A nanobody against bacterial thioredoxin

The target is a bacterial thioredoxin, a member of the family of small proteins that reduce disulfide bonds in other proteins.

Target sequence: MKPIELKEATFADQIAKGVTLVDFWAAWCGPCKMQGPILDALAADLGDAVTIGKINVDDEAALAGRFNIRSIPTLAIFKDGQLADISVGLQSKEALRAKIDAILQ

Starting nanobody (VHH): QVQLVESGGGLVQPGGSLRLSCAASGRTFRHLMINWVRQPPGKGLEWVSGINGDGNYITYADSVEGRFTIIRDNDKKMVYLQMTSLKTEDTAVYYCAKGVPPGGGQRFDYEGQGTQVTVSS

Co-folded model of the target and the binder:
Amino acid sequence: MKPIELKEATFADQIAKGVTLVDFWAAWCGPCKMQGPILDALAADLGDAVTIGKINVDDEAALAGRFNIRSIPTLAIFKDGQLADISVGLQSKEALRAKIDAILQ
Amino acid sequence: QVQLVESGGGLVQPGGSLRLSCAASGRTFRHLMINWVRQPPGKGLEWVSGINGDGNYITYADSVEGRFTIIRDNDKKMVYLQMTSLKTEDTAVYYCAKGVPPGGGQRFDYEGQGTQVTVSS
């Protein structure tokens, strides 16, 4: 329910089970500020079905590089430790819900 | 569930070209990243290329960048791998996969039989 901060050292363990939606963001990013409330609403709808994680690209350059993050926000969805999809740019709640529903099937 | 079936492999000469196809079933295909992975003779699986559901996030392994192009058609539920300038080192069974480990490794989410590509003079 509450977003978790992901760092290189804890990333693998924190995405290992279930569905984790990871928000690559930075404080200077205007559209990232709009993405936050959307993720809060999505988490409220989905409860324990999805974990929301956040990666600050200024603090975690190695993680951002590993996923070739070239613009923010970028949202990655993992299922049981595997990258299931990645979405570039600001995403609506409905778009993210459709992807999560597809992954949970 | 999304099921993936590979086709289009064959025997080609070095420098040749070949296009692999990955045909999908299931309504949720457009929401999933699709990857090509390959298994060279006597070796483990290696990741080749990936394309996200939206088609605007595309990545390649260093060994194939500039030679291979991954293409996605969500309306036809197809992913292709256009291969050019083929080398003997590209000889492998190629699979399309729904999930890949983010840090490398051998655990890929594929179910098809794969398609054999043989590059030989």
């Amino acid at each position: 329910m509450k977003p978790i901060e992901l760092k290189e050292a804890t990333f693998a363990d924190q995405i290992a089970k279930g569905v984790t939606l990871v928000d690559f963001w930075a404080a200077w990013c205007g559209p990232c500020k709009m993405q936050g409330p959307i993720l809060d609403a999505l988490a409220a709808d989905l409860g324990d079905a999805v974990t929301i994680g956040k990666i600050n690209v200024d603090d975690e350059a190695a993680l951002a590089g590993r996923f070739n993050i070239r613009s923010i926000p970028t949202l990655a969805i993992f299922k049981d430790g595997q990258l299931a999809d990645i979405s570039v740019g600001l995403q609506s709640k409905e778009a993210l819900r459709a992807k999560i529903d597809a992954i949970l099937q | 569930q999304v099921q993936l079936v590979e086709s289009g492999g064959g025997l080609v000469q070095p420098g040749g070209s070949l296009r692999l196809s990955c045909a999908a079933s299931g309504r949720t295909f457009r929401h999933l990243m699709i990857n090509w992975v390959r298994q060279p003779p006597g070796k483990g699986l290696e990741w080749v290329s990936g394309i996200n559901g939206d088609g605007n996030y595309i990545t390649y392994a260093d060994s194939v960048e500039g030679r291979f192009t991954i293409i996605r058609d969500n309306d036809k539920k197809m992913v292709y791998l256009q291969m050019t300038s083929l080398k003997t080192e590209d000889t492998a069974v190629y699979y399309c996969a729904k999930g890949v480990p983010p840090g490398g490794g051998q655990r890929f989410d594929y179910e098809g039989q794969g398609t054999q590509v043989t590059v030989s003079s």

The site centres on a target strand running from Gln82 to Val88, flanked by Phe67 and Asn68 and by a helix bearing Ala98, Lys99, Ala102 and Ile103. The starting binder pairs its backbone with that strand through Met33 and Val100, and rests Thr28 and His31 on the helix. Residues are numbered sequentially along each chain, without an antibody numbering scheme.

All structures and binding outcomes described here are computed predictions, not measurements. Each variant is made from, and compared with, the current lead, meaning the best design so far.

1. With Tyr57Pro, the binder is predicted to grip the target far less well. In the starting design, Tyr57 hydrogen-bonds to the backbone of target Phe67 and lies against Ile86 and Val88. Proline has neither the hydroxyl nor the broad ring, and it constrains the backbone. The variant cannot be placed reliably on the target, so these remain inferred causes.

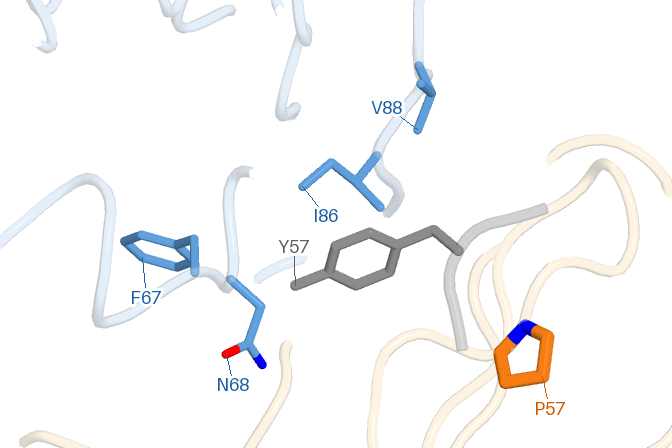
Tyr57Pro laid onto the earlier design's pose, with the old side chain gray, the new one orange, and target Phe67, Asn68, Ile86 and Val88 blue. In every panel, a dashed line is a polar contact in that particular model; the text follows the consensus of the predictions, so the two can differ.

2. Tyr57Met: predicted binding deteriorates sharply versus the current lead. Methionine could in principle cover target Ile86 and Val88, but it cannot reproduce the tyrosine's hydrogen bond to Phe67, and no dependable binding mode emerges. Hydrophobic character alone seems insufficient here.

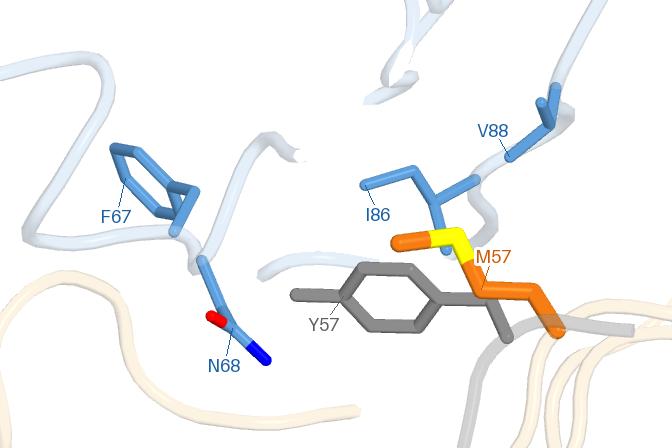
Tyr57Met, shown with target Phe67, Asn68, Ile86 and Val88.

3. What happens to predicted binding with Asp54Met is that it stays put. Binder Asp54 forms a salt bridge with target Lys99, whereas methionine finds no lasting partner. The bridge apparently contributes little, as is common when charges must give up water in order to pair. The starting design remains the lead.

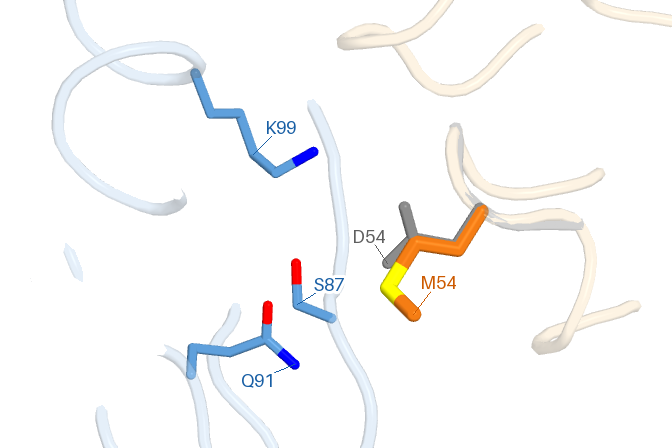
Asp54Met, shown with target Ser87, Gln91 and Lys99.

4. With Asn52Arg, the modelled grip is much weaker. Binder Asn52 sits against target Ile86 and hydrogen-bonds to its backbone, while the arginine variant has no trustworthy placement. A long, charged side chain is probably hard to accommodate so close to the strand.

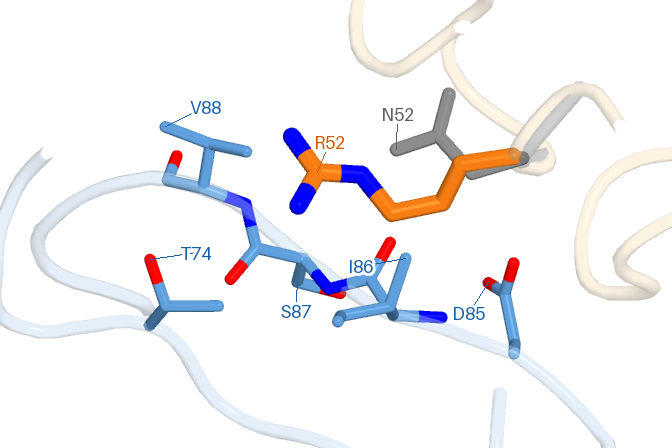
Asn52Arg laid onto the earlier design's pose, with target Thr74 and Asp85 through Val88.

5. Leu32Phe: predicted binding improves over the current lead. Binder Leu32 only grazes target Ala84, Asp85 and Ile103, but phenylalanine settles against Ala102 and Ile103 on the helix. The larger ring appears to cover nonpolar surface that leucine scarcely reaches. The gain comes despite loss of the salt bridge from binder Asp54 to target Lys99, and Phe32 is carried forward.

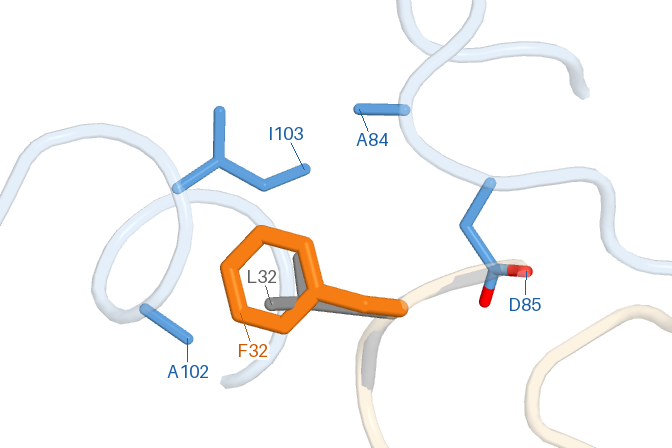
Leu32Phe, shown with target Ala84, Asp85, Ala102 and Ile103.

6. With Phe32Met, predicted binding goes down. Methionine gives up the ring's contacts with target Ala102 and Ile103 and merely brushes Ala84 and Asp85. Binder Asp54 regains its salt bridge, but His31 loses its packing against target Ala98, and Met33 its packing against target Asp85. A flexible chain seems a poor substitute for a broad, rigid ring.

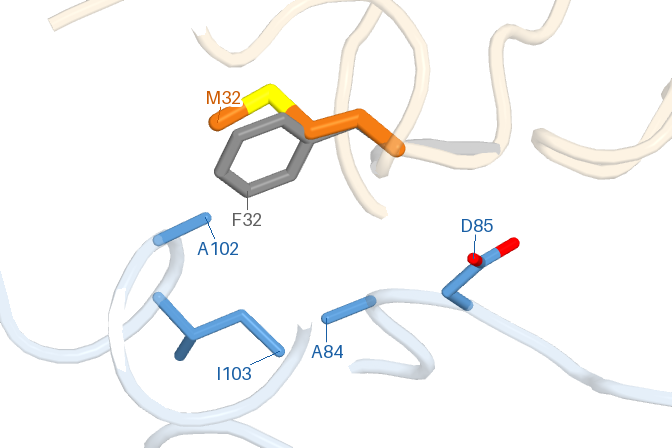
Phe32Met, shown with target Ala84, Asp85, Ala102 and Ile103.

7. With Gly53Glu, the binder is expected to hold the target far more weakly. Glutamate keeps the glycine's backbone hydrogen bond to target Asp85 and adds a salt bridge to Lys99, but brings its own negative charge close to Asp85. Binder Thr28 and Asn52 lose their packing against target Ala102 and Ile86, respectively, although binder Asn56 gains contact with Val88. Crowding and repulsion plausibly outweigh the new ion pair.

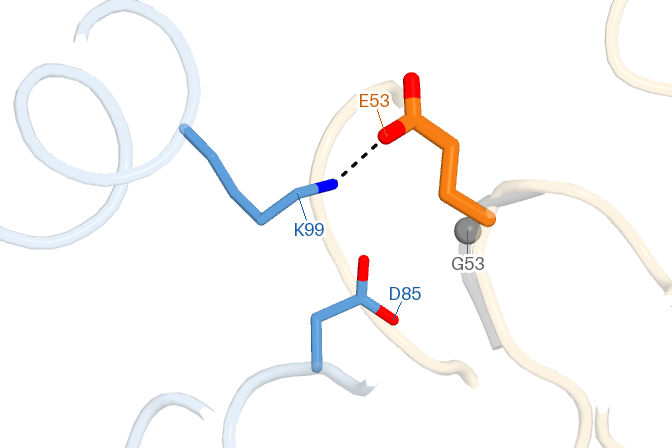
Gly53Glu, shown with target Asp85 and Lys99.

8. Gly99Glu: computed binding falls far below that of the current lead. Binder Gly99 lightly touches target Gln82 and Leu83, whereas glutamate presses against Lys79 and Ala84. Elsewhere in the binder, Asp54 recovers its salt bridge and Asn56 meets target Val88, but Arg107 loses its backbone hydrogen bond to target Gln82 and Met33 its packing against Asp85. The added bulk and charge may disturb the fit along the strand.

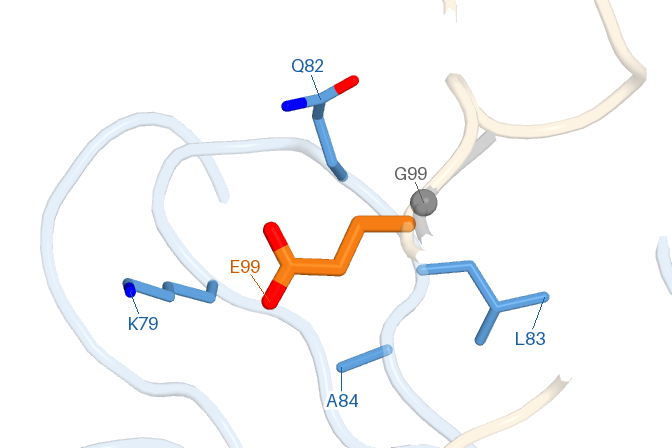
Gly99Glu, shown with target Lys79, Gln82, Leu83 and Ala84.

9. Predicted binding with Gly53Lys goes down steeply. Lysine might seem a natural partner for target Asp85, to which the glycine backbone bonds, yet no credible complex results. Since both charges fare badly, the likelier problem is a lack of room or a backbone shape that favors glycine.

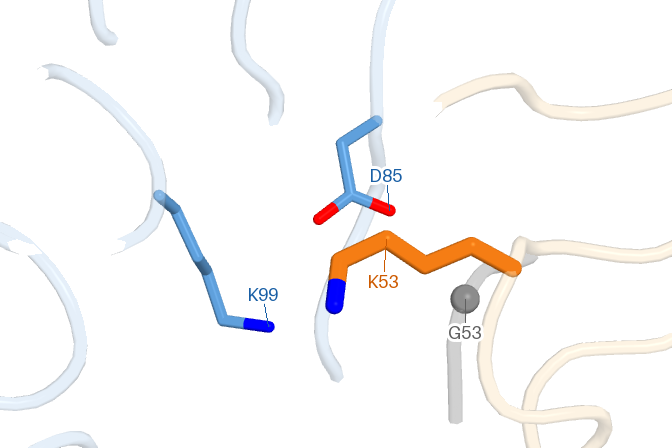
Gly53Lys, shown with target Asp85 and Lys99.

10. With Phe32Ile, the binder is predicted to grip less well. Like methionine, isoleucine skims target Ala84 and Asp85 and forfeits the packing against Ala102 and Ile103. The binder's Asp54 salt bridge returns, and its Met33 no longer rests on target Asp85. The aliphatic residues tried here all appear to lack the ring's reach and breadth.

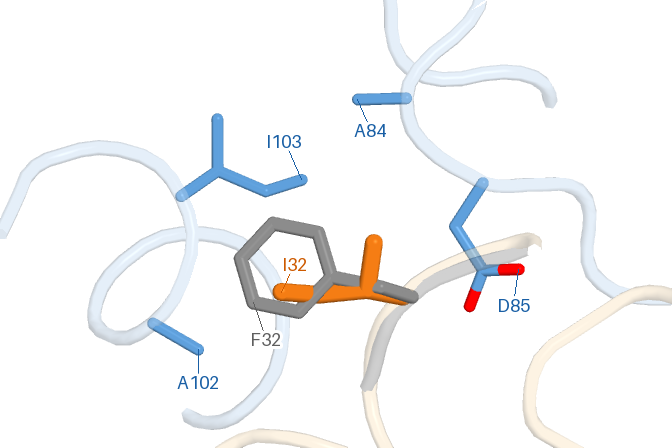
Phe32Ile, shown with target Ala84, Asp85, Ala102 and Ile103.

11. Asn56Asp: modelled binding holds steady versus the current lead. Either side chain makes only glancing contact with target Val88, so the new charge probably stays in water at the rim of the interface. The mutation is not kept.

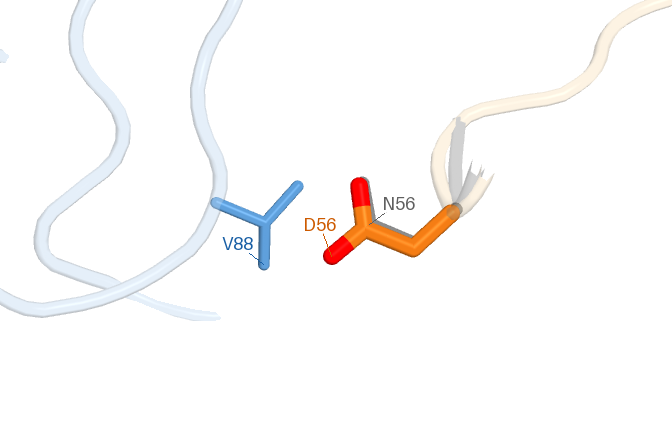
Asn56Asp, shown with target Val88.

12. With Phe108Leu, predicted binding stays about where it is. Both residues lie just within reach of target Gln82, which suggests that this ring does little for recognition. Binder Met33 loses its packing against target Asp85 at no evident cost, and the lead keeps Phe108.

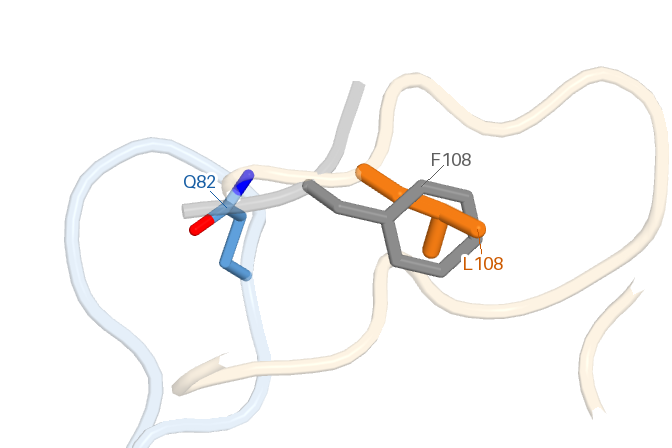
Phe108Leu, shown with target Gln82.

13. With Gly53His, the expected grip is far weaker. Where glycine makes a backbone hydrogen bond to target Asp85, histidine leaves the binder's position too uncertain to assign contacts. A largely neutral ring doing as poorly as the charged residues strengthens the case for a limit on space or backbone shape.

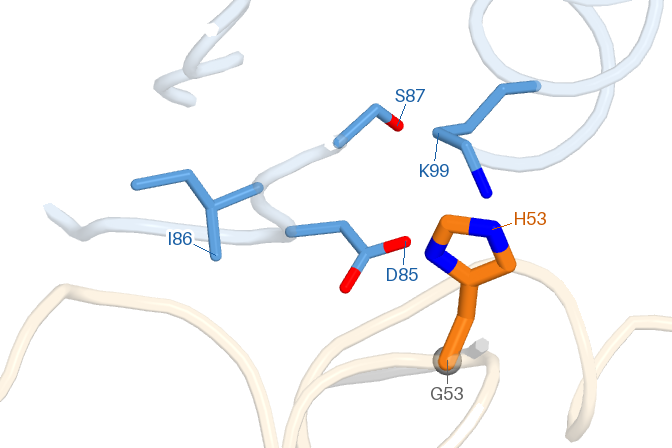
Gly53His laid onto the earlier design's pose, with target Asp85, Ile86, Ser87 and Lys99.

14. Tyr57Asp: predicted binding deteriorates greatly versus the current lead, and no reliable complex is obtained. Aspartate is probably too short to replace the tyrosine's bond to the backbone of target Phe67, and its charge is ill suited to the nonpolar Ile86 and Val88.

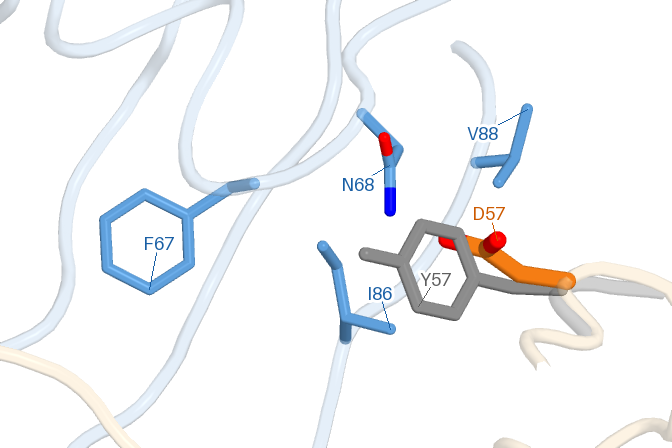
Tyr57Asp, shown with target Phe67, Asn68, Ile86 and Val88.

15. What happens to predicted binding with Pro101Trp is that it goes up. Pro101, in the binder's third hypervariable loop, hardly meets target Gly81 and Gln82. Tryptophan lies against both and extends to Ile15 and Arg66, so the gain plausibly comes from covering more surface. Binder Met33 loses its packing against target Asp85. Trp101 joins Phe32 in the current lead.

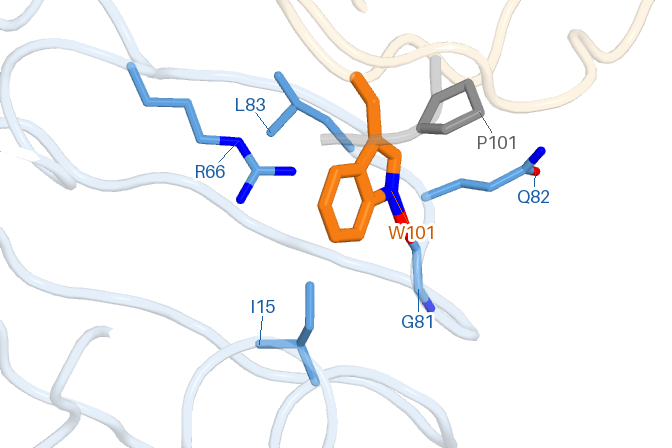
Pro101Trp, shown with target Ile15, Arg66, Gly81, Gln82 and Leu83.

16. With Tyr57Asp, now made in the lead carrying Trp101, the binder is predicted to grip far less well. The tyrosine that engages target Phe67, Ile86 and Val88 is gone, and again the binder has no convincing placement. The tryptophan's added contacts apparently cannot compensate.

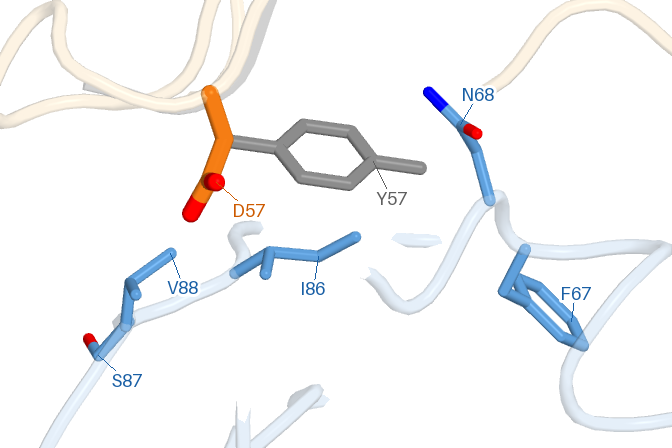
Tyr57Asp, shown with target Phe67, Asn68, Ile86, Ser87 and Val88.

17. Trp101Leu: computed binding holds level with the current lead. Leucine keeps the contact with target Ile15 and exchanges Arg66, Gly81 and Gln82 for Phe67 and Phe78. The position seems to reward a hydrophobic side chain that reaches Ile15, aromatic or not. The lead retains Trp101.

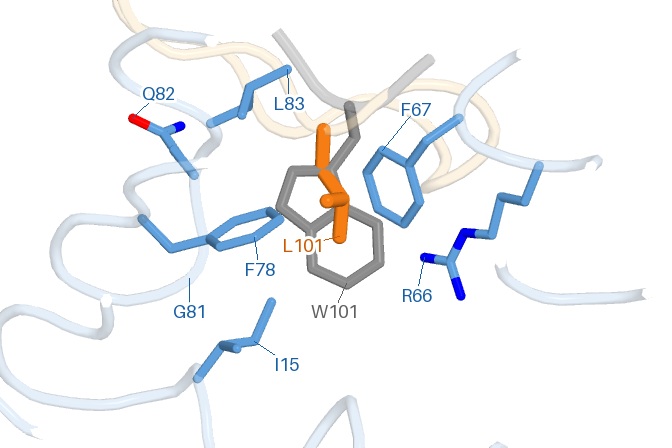
Trp101Leu, shown with target Ile15, Arg66, Phe67, Phe78, Gly81 and Gln82.

18. Predicted binding with Asn52Ser stays put. Serine still sits against target Ile86 but lacks the asparagine's hydrogen bond to its backbone, while binder Met33 regains packing against target Asp85. Taken with the arginine result, this suggests that compact size matters more than that bond. Asn52 stays in the lead.

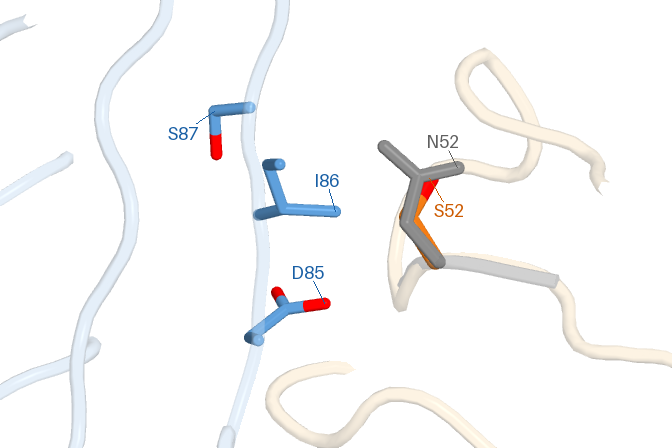
Asn52Ser, shown with target Asp85, Ile86 and Ser87.

19. With Met33Val, the modelled grip is far weaker. Valine preserves the packing against target Leu83 and the backbone pairing with Ala84, and adds packing against Ala84 and Asp85, while binder Trp101 gains target Phe67 and Phe78. However, two backbone hydrogen bonds disappear, from binder residue 33 to target Asp85 and from binder Val100 to target Leu83. Valine branches next to the backbone and may push the chains out of alignment. The mutation is not kept.

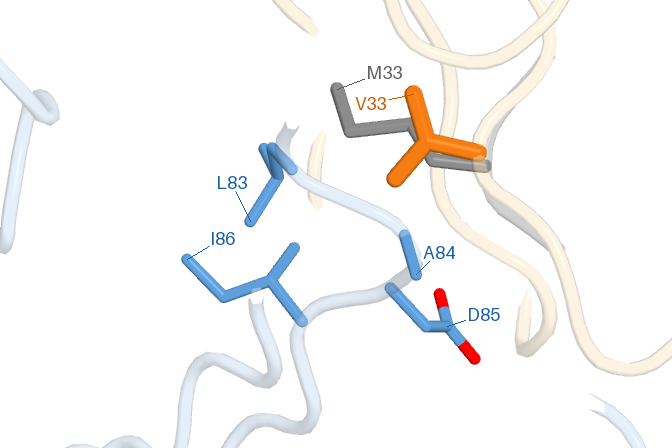
Met33Val, shown with target Leu83, Ala84, Asp85 and Ile86.

The best design overall is Leu32Phe/Pro101Trp. It is predicted to bind better than the starting nanobody, with moderate confidence in the modelled interface.

Final sequence: QVQLVESGGGLVQPGGSLRLSCAASGRTFRHFMINWVRQPPGKGLEWVSGINGDGNYITYADSVEGRFTIIRDNDKKMVYLQMTSLKTEDTAVYYCAKGVWPGGGQRFDYEGQGTQVTVSS

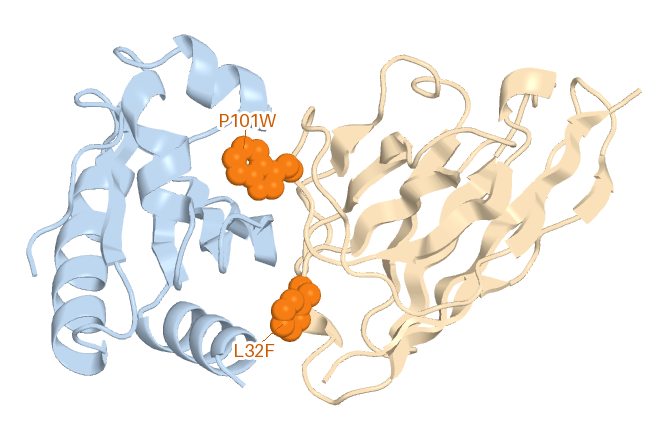
The whole final complex, with the target pale blue, the binder pale orange and the Leu32Phe/Pro101Trp side chains as orange spheres.

For this target, the predictions favor a binder that follows the Gln82 to Val88 strand closely. Backbone hydrogen bonds run from binder Arg107 to target Gln82, from Val100 to Leu83, from Met33 to Ala84 and Asp85, and from Gly53 to Asp85. Among the residues tried, that fit is best served by methionine at binder position 33, glycine at 53 and 99, and a compact polar residue such as asparagine or serine at 52. Tyrosine is strongly preferred at 57, where it both covers target Ile86 and Val88 and bonds to the backbone of Phe67.

The predicted gains lie on either side of the strand, with phenylalanine at binder position 32 reaching target Ile103, and a sizeable hydrophobic residue at 101, tryptophan or leucine, reaching target Ile15. Binder positions 54, 56 and 108 each tolerate the one change tried, and a salt bridge to target Lys99 appears dispensable. The predictions disfavor replacing binder Tyr57, putting large side chains at 52 or 53, and using glutamate at 99, valine at 33 or an aliphatic residue at 32. Extra contacts seem to help only when the fit along the strand is preserved.